# An antibody Fv against a DUF2750 domain-containing protein

The target was a DUF2750 domain-containing protein from Eubacteriales, possibly one domain of a longer chain.

Target sequence: MTSKEIQGVFAADKSKQYEYFIKKVADFEEVWSLKDDEGWATLGLEDREYFPVWPTREMAQLCAEEEWASYYPESIELEEFLTEWLSGLQEDNIRVTVMWHSGEGIDPDWERLKADIENELEKY

Starting Fv: VH: QVQLVQSGAEVKKPGASVKVSCKASGYTFKGFVMHWVRQAPGQGLEWIGKIYFRIGNTHFNQKFEDRATLTVDRSTSTVYMELSSLRSEDTAVYYCAKTDNTTMAYWGQGTTVTVSS VL: DIQMTQSPSSLSASVGDRVTITCRTSGNIDDDLAWYQQKPGKAPKLLIYNADNLADAVPSRFSGSGSGTDYTLTISSLQPEDFATYYCQHDNNFSSTFGGGTKVEIK

The two are predicted to dock like this:
Amino acid sequence: MTSKEIQGVFAADKSKQYEYFIKKVADFEEVWSLKDDEGWATLGLEDREYFPVWPTREMAQLCAEEEWASYYPESIELEEFLTEWLSGLQEDNIRVTVMWHSGEGIDPDWERLKADIENELEKY
Amino acid sequence: QVQLVQSGAEVKKPGASVKVSCKASGYTFKGFVMHWVRQAPGQGLEWIGKIYFRIGNTHFNQKFEDRATLTVDRSTSTVYMELSSLRSEDTAVYYCAKTDNTTMAYWGQGTTVTVSS
Amino acid sequence: DIQMTQSPSSLSASVGDRVTITCRTSGNIDDDLAWYQQKPGKAPKLLIYNADNLADAVPSRFSGSGSGTDYTLTISSLQPEDFATYYCQHDNNFSSTFGGGTKVEIK
Repeated sequence: MTSKEIQGVFAADKSKQYEYFIKKVADFEEVWSLKDDEGWATLGLEDREYFPVWPTREMAQLCAEEEWASYYPESIELEEFLTEWLSGLQEDNIRVTVMWHSGEGIDPDWERLKADIENELEKY
Repeated sequence: QVQLVQSGAEVKKPGASVKVSCKASGYTFKGFVMHWVRQAPGQGLEWIGKIYFRIGNTHFNQKFEDRATLTVDRSTSTVYMELSSLRSEDTAVYYCAKTDNTTMAYWGQGTTVTVSS
Repeated sequence: DIQMTQSPSSLSASVGDRVTITCRTSGNIDDDLAWYQQKPGKAPKLLIYNADNLADAVPSRFSGSGSGTDYTLTISSLQPEDFATYYCQHDNNFSSTFGGGTKVEIK
């Protein structure tokens, strides 16, 4: 991906960013986040903790700034994300934020995110 | 039924480290939050920190942040608490506690750690 | 960080007495408060969650009340098995804080 492509996607409205995420993770069969040697990136908003996800390495890398400057992109296989991670995050009471950039993201509940990805996968 | 079983009592010298285990059983866990809480003799409960089972991330009481390490072995549903640079004031009973809907509903039996020269 | 001030630190009471223990917080915690009972040599036991919800198998003589920054645990008629230390606790998803405890002793 080029920097221009990334900027164009993040400039779209939230519903288009979410649709882009769903299509890309279904196509590439991987989900990206950030981690360091001690653990995965999370963020806190209003007493809630969120796990950020992106559809590509390059988009995750762009968001490795400020408190995440020493973090690096790491992928999760999509099957593992759907069968282990979403239910595990739900049991940890950690929400998911999709396409987090500049203080904003799309925050579906765990079951809705799973269903949306599974519905996209059925198109193949 | 959820059950937490901790490793046995430890006697350590000042400057050493201790590693206490806490094994959760009862069903196949995909996630949970495990807290560690200690109680020095005659004292109240003191929160050390917590670990998320799925992601392995931790939060600590600032007092322990530079000496405590929490880890998880997901294959055995076991959480470990390691406390380094032990001092006599670290003598306490150490508990693991698993949350149920954000409260510490399940507690281990406690592990006595004694630090003496 | 939310600070938790429990009072009294200890009290003496007789079987059948009504006992009231308070927990005051340094900021609004939206009823995200739990109460625990601990007997000597034992792990703490959850009594009350979300300020006023009785945990499973806890006798109905225990109740929780309060809101905002002021919370109360009440034992309506103290029984011999209720002589213990009681702790309030708050968790904000990043840290957890216990009150200093209230020791309930036989008079």

The site was acidic, with hydrophobic residues among the charges. It ran from a helix bearing E84, W85, E91 and D92, through a loop at I94, to the strands and loops around W40 and E49. Antibody residues are labelled heavy or light and numbered sequentially along each chain, and unlabelled residues belong to the target.

Initially, CDR-H1 lay along the helix, CDR-H2 reached from W85 to E49, and CDR-L3 rested near G44 and D47. All structures were predictions, and effects on binding were computed from their interfaces rather than measured.

## Around the helix and the neighbouring strands

Heavy F29S ranked better than the starting Fv and became the parent sequence. The phenylalanine had made no lasting target contact, and the serine only grazed E91. Next door, however, heavy K30 gained a salt bridge to E84 and a backbone hydrogen bond to E91, while CDR-H2 lost bonds to D92 and W40. The benefit was probably indirect, with the smaller residue letting CDR-H1 settle differently against the helix.

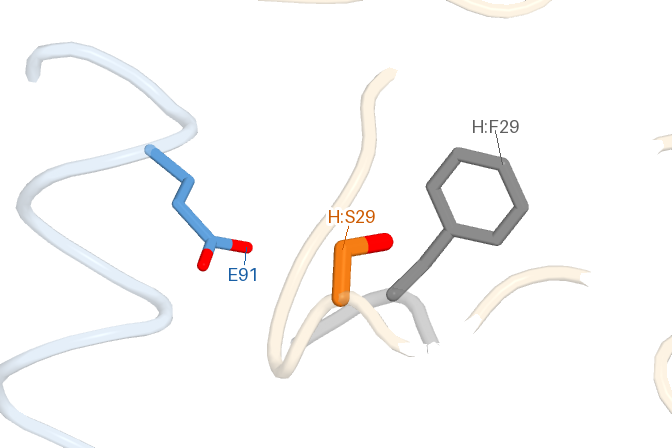
Heavy F29S near E91, with the old side chain in gray, the new one in orange and the target in blue. The close-ups each come from a single predicted structure, whose polar contacts are dashed; the discussion ignores those that don't recur across predictions.

The double mutant heavy F32Y/light F94R ranked far lower and was dropped. In the parent sequence, the backbone of heavy F32 bonded to D92, and light F94 lay against G44, D47, R48 and E49. The mutant could not be placed reliably on the target, so its contacts offered no explanation, and neither mutation could be blamed alone.

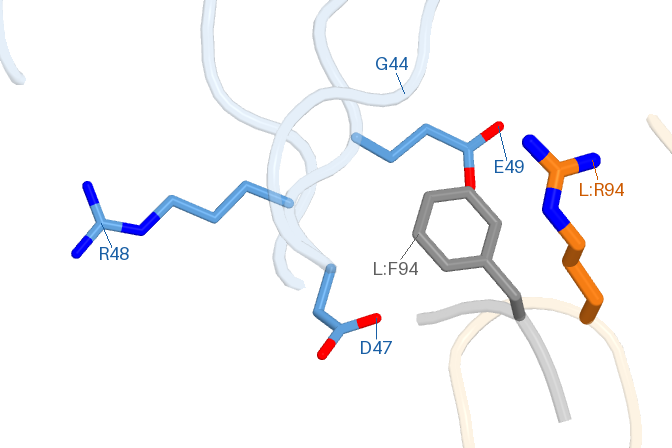
Light F94R with target G44, D47, R48 and E49.

With heavy I55V, predicted binding was stronger, and the mutation was kept. This CDR-H2 residue retained its backbone-to-backbone hydrogen bond with W40, while its packing moved from W40, W85 and I94 to T42 and F51. Valine is also branched and hydrophobic but one carbon smaller, which may have seated it better beside the strands, even though heavy Y52 and light F94 lost some packing.

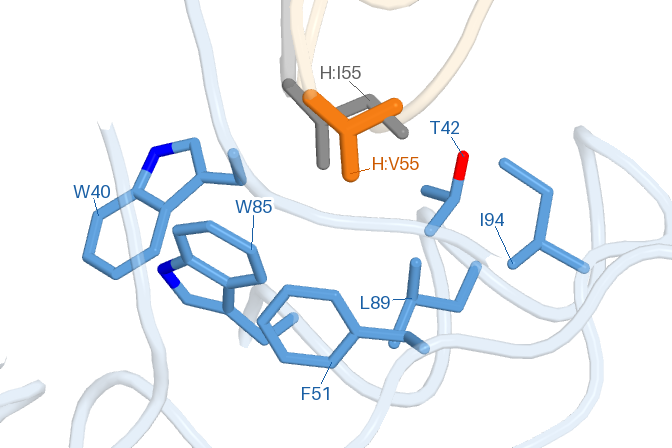
Heavy I55V among target W40, T42, F51, W85, L89 and I94.

## The edges of the interface

Heavy D100E, in CDR-H3, left the ranking about the same and was not adopted. Neither acid held a consistent target contact, so the longer side chain apparently had little to offer. Heavy R54 lost its packing on E84 without evident cost.

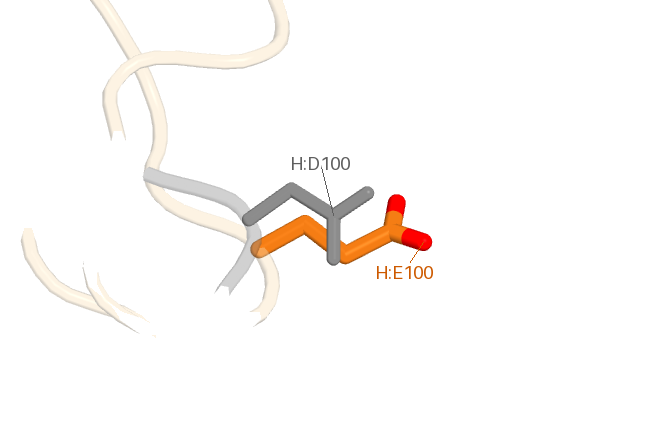
Heavy D100E, with no target residue near enough to be drawn.

The reversion heavy S29F ranked far worse, so serine stayed. The restored ring again found no stable partner on the target. Among several shifts elsewhere, heavy K30 lost its backbone bond to E91 and heavy R54 stopped packing on E84. Serine was thus preferred with either isoleucine or valine at heavy position 55, plausibly through its effect on loop shape.

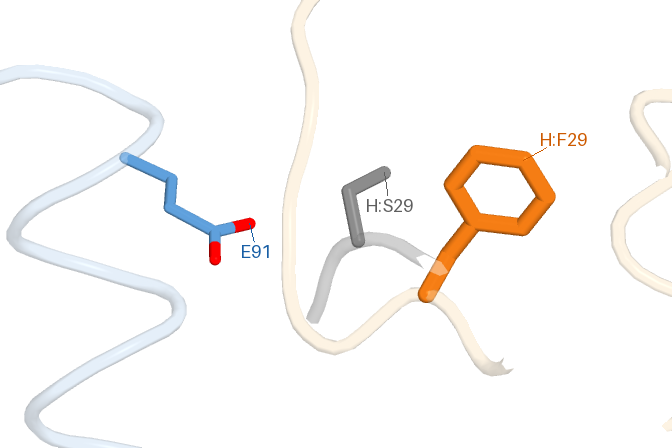
Heavy S29F near target E91.

Predicted binding was far weaker for heavy K30N/light F94N, which was discarded. Heavy N30 still touched E84 and bonded to E91, but it traded a hydrogen bond to the T83 backbone for one to S87. Light N94 gave up the ring's packing on G44 and D47 and merely brushed E49. Losing a positive charge beside an acidic helix could have hurt, as could losing an aromatic surface, and this mutant did not separate the two.

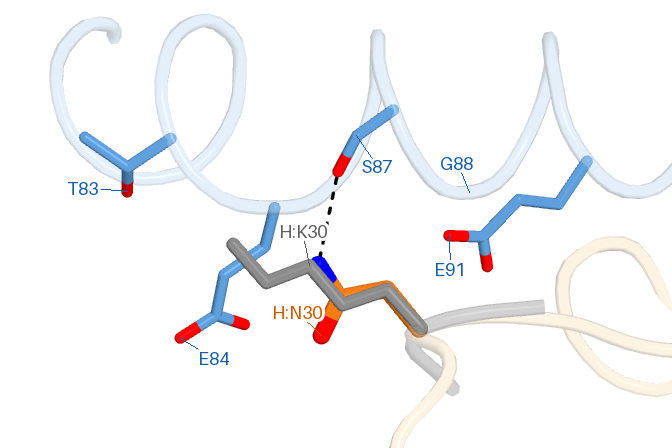
Heavy K30N with target T83, E84, S87, G88 and E91.

## CDR-H2 and the surface around E49

Heavy Y52M ranked far below the parent sequence and was rejected. Methionine preserved the packing on D92 and I94, but it lacked the tyrosine's ring and its hydrogen bond to E49. Either loss might have been responsible, and the new contacts that neighbouring residues made with D92 and I94 did not compensate.

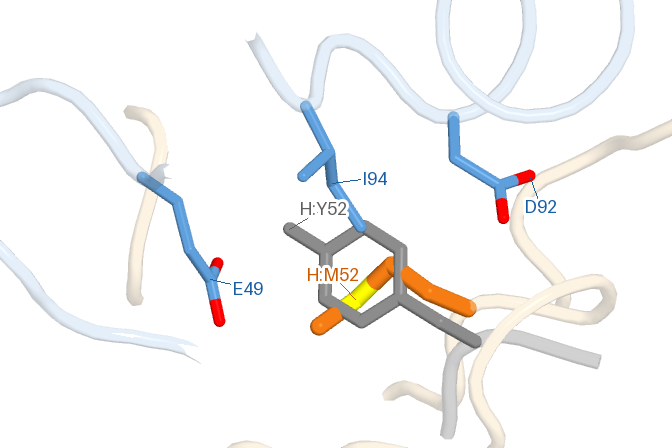
Heavy Y52M with target E49, D92 and I94.

Heavy N57I also ranked far worse and was set aside. The asparagine had formed hydrogen bonds with T42 and E49, whereas isoleucine only leaned on T42. Light N93 lost its bond to the D47 backbone as well. This spot appeared to need a polar side chain that could pair with the target's hydroxyl and carboxylate.

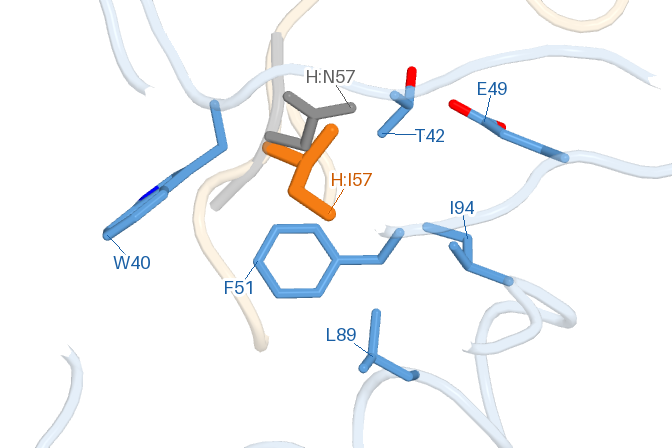
Heavy N57I near target W40, T42, E49 and F51, with the old binder overlaid on the new pose.

Heavy Y52F made little difference to predicted binding, and the parent sequence kept tyrosine. Like methionine, phenylalanine packed against D92 and I94 without bonding to E49. Since only methionine was penalised, the flat aromatic ring probably mattered more than the hydroxyl.

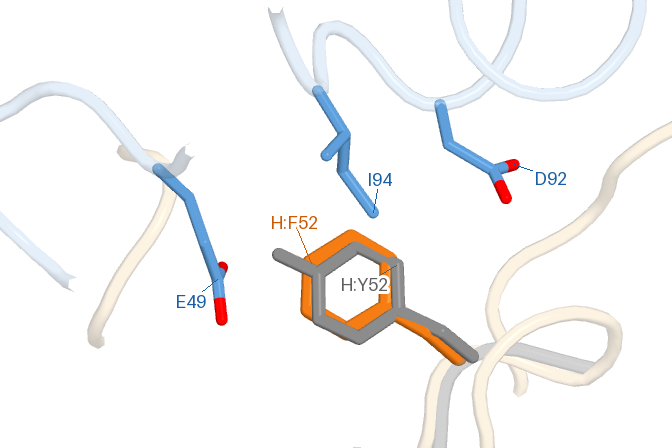
Heavy Y52F with target E49, D92 and I94.

## The helix from E80 to D92

Heavy V33T ranked higher and was carried forward. Valine had scarcely reached D92, but threonine, similar in shape and bearing a hydroxyl, formed hydrogen bonds to it through both side chain and backbone. Heavy R54 also gained a salt bridge to E84. These gains seemingly outweighed the bonds that CDR-H1 lost to T83 and E91.

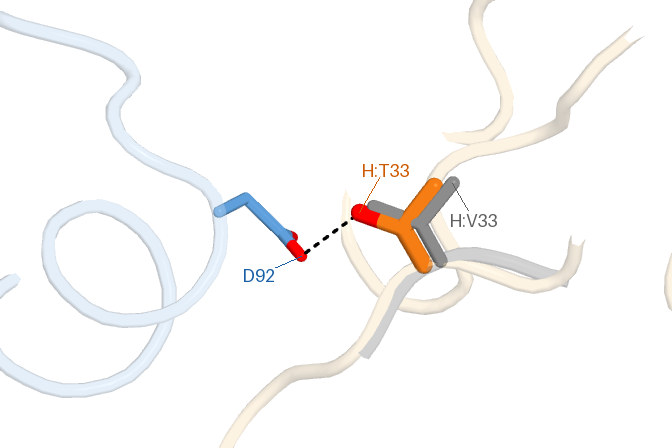
Heavy V33T beside target D92.

For heavy R54Y, predicted binding was much weaker, and arginine remained. Tyrosine stayed against W85 and replaced the E84 salt bridge with hydrogen bonds to E80 and E84. The lost charge may have contributed, or the rigid, bulky ring may have fitted poorly against the helix.

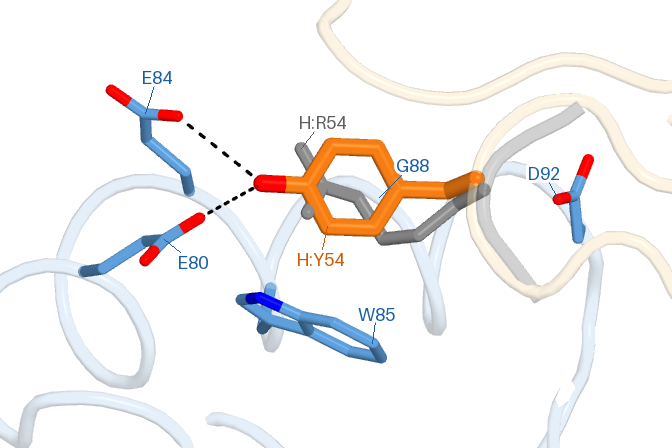
Heavy R54Y with target E80, E84, W85, G88 and D92.

The heavy G31R mutant ranked far lower and was not kept. Glycine had sat lightly against G88, E91 and D92. Arginine bonded to S87 and packed on S87 and G88, but heavy T33 lost its backbone bond to D92, and heavy S29 and heavy K30 lost packing. A large side chain here probably disturbed the fit of CDR-H1, despite a charge suited to the acidic surface.

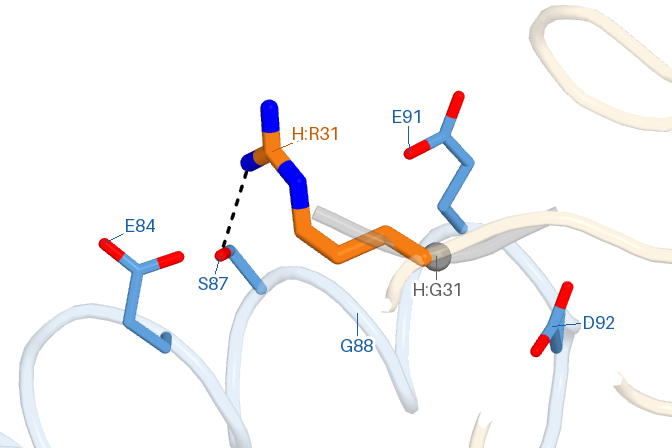
Heavy G31R with target E84, S87, G88, E91 and D92.

Heavy G31T/R54K ranked worse, leaving the parent sequence unchanged. Threonine pressed on G88, while lysine kept the W85 contact and formed salt bridges with both E80 and E84. Heavy S29 and heavy K30 lost the same packing as with heavy G31R. That suggested a cost to replacing the glycine, although neither mutation was tested alone.

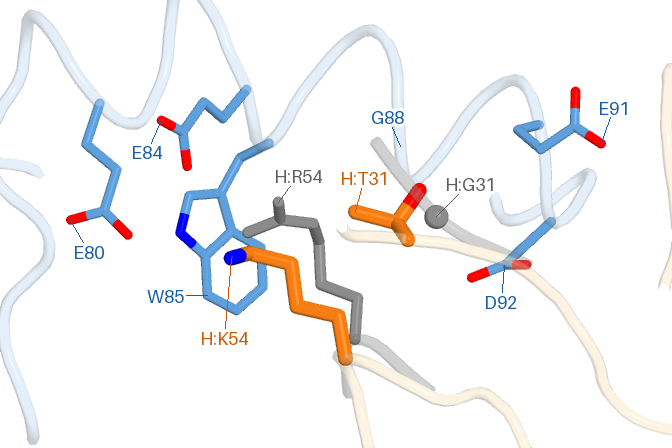
Heavy G31T/R54K with target E80, E84, W85, G88, E91 and D92.

Heavy R54L/T102G ranked better, and both mutations were retained. Leucine gave up the E84 salt bridge and lay against W85, G88 and L89, a nonpolar patch suited to an aliphatic side chain. Heavy K30 gained a salt bridge to E80 and packing on W85. In CDR-H3, heavy G102 hardly met the target, much like the threonine before it, but heavy T99 gained a hydrogen bond to E91. Better hydrophobic packing, a more flexible CDR-H3 or both could have explained the gain.

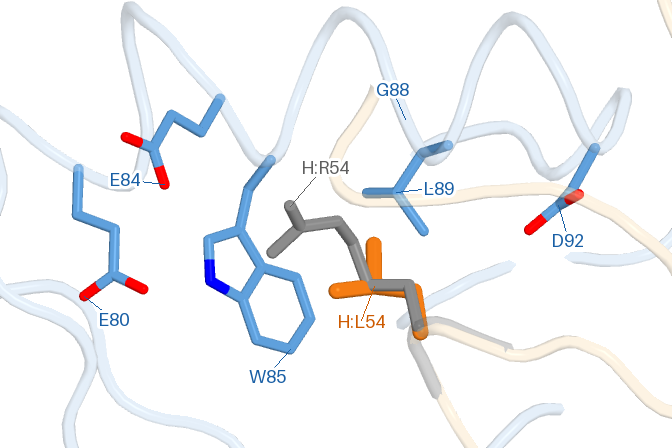
Heavy R54L with target E80, E84, W85, G88, L89 and D92.

## The whole interface

The best design carried heavy F29S/V33T/R54L/I55V/T102G and an unchanged light chain. It ranked far higher than the starting Fv, and its interface was predicted with confidence.

Final Fv: VH: QVQLVQSGAEVKKPGASVKVSCKASGYTSKGFTMHWVRQAPGQGLEWIGKIYFLVGNTHFNQKFEDRATLTVDRSTSTVYMELSSLRSEDTAVYYCAKTDNGTMAYWGQGTTVTVSS VL: DIQMTQSPSSLSASVGDRVTITCRTSGNIDDDLAWYQQKPGKAPKLLIYNADNLADAVPSRFSGSGSGTDYTLTISSLQPEDFATYYCQHDNNFSSTFGGGTKVEIK

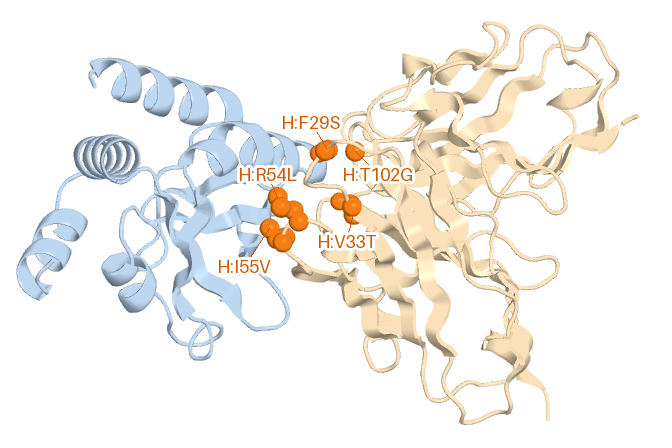
The final complex, with the target in pale blue, the Fv in pale orange and the mutated side chains as orange spheres.

The predictions favored an interface centred on CDR-H2. That meant an aromatic ring at heavy 52 against D92 and I94, a compact valine at heavy 55 beside W40 and F51, and a hydrogen-bonding asparagine at heavy 57 for T42 and E49. Along the helix, they favored a small serine at heavy 29, glycine at heavy 31 and a threonine hydroxyl at heavy 33 for D92.

Support for lysine at heavy 30 near E80 and E84, leucine at heavy 54 on W85 and L89, glycine at heavy 102 and phenylalanine at light 94 came from double mutants and was less certain. The choices to avoid, as modelled, were phenylalanine at heavy 29, arginine at heavy 31, methionine at heavy 52, tyrosine at heavy 54 and isoleucine at heavy 57. Although the site was acidic, the predictions rewarded close fit and well-placed hydrogen bonds more than added positive charge.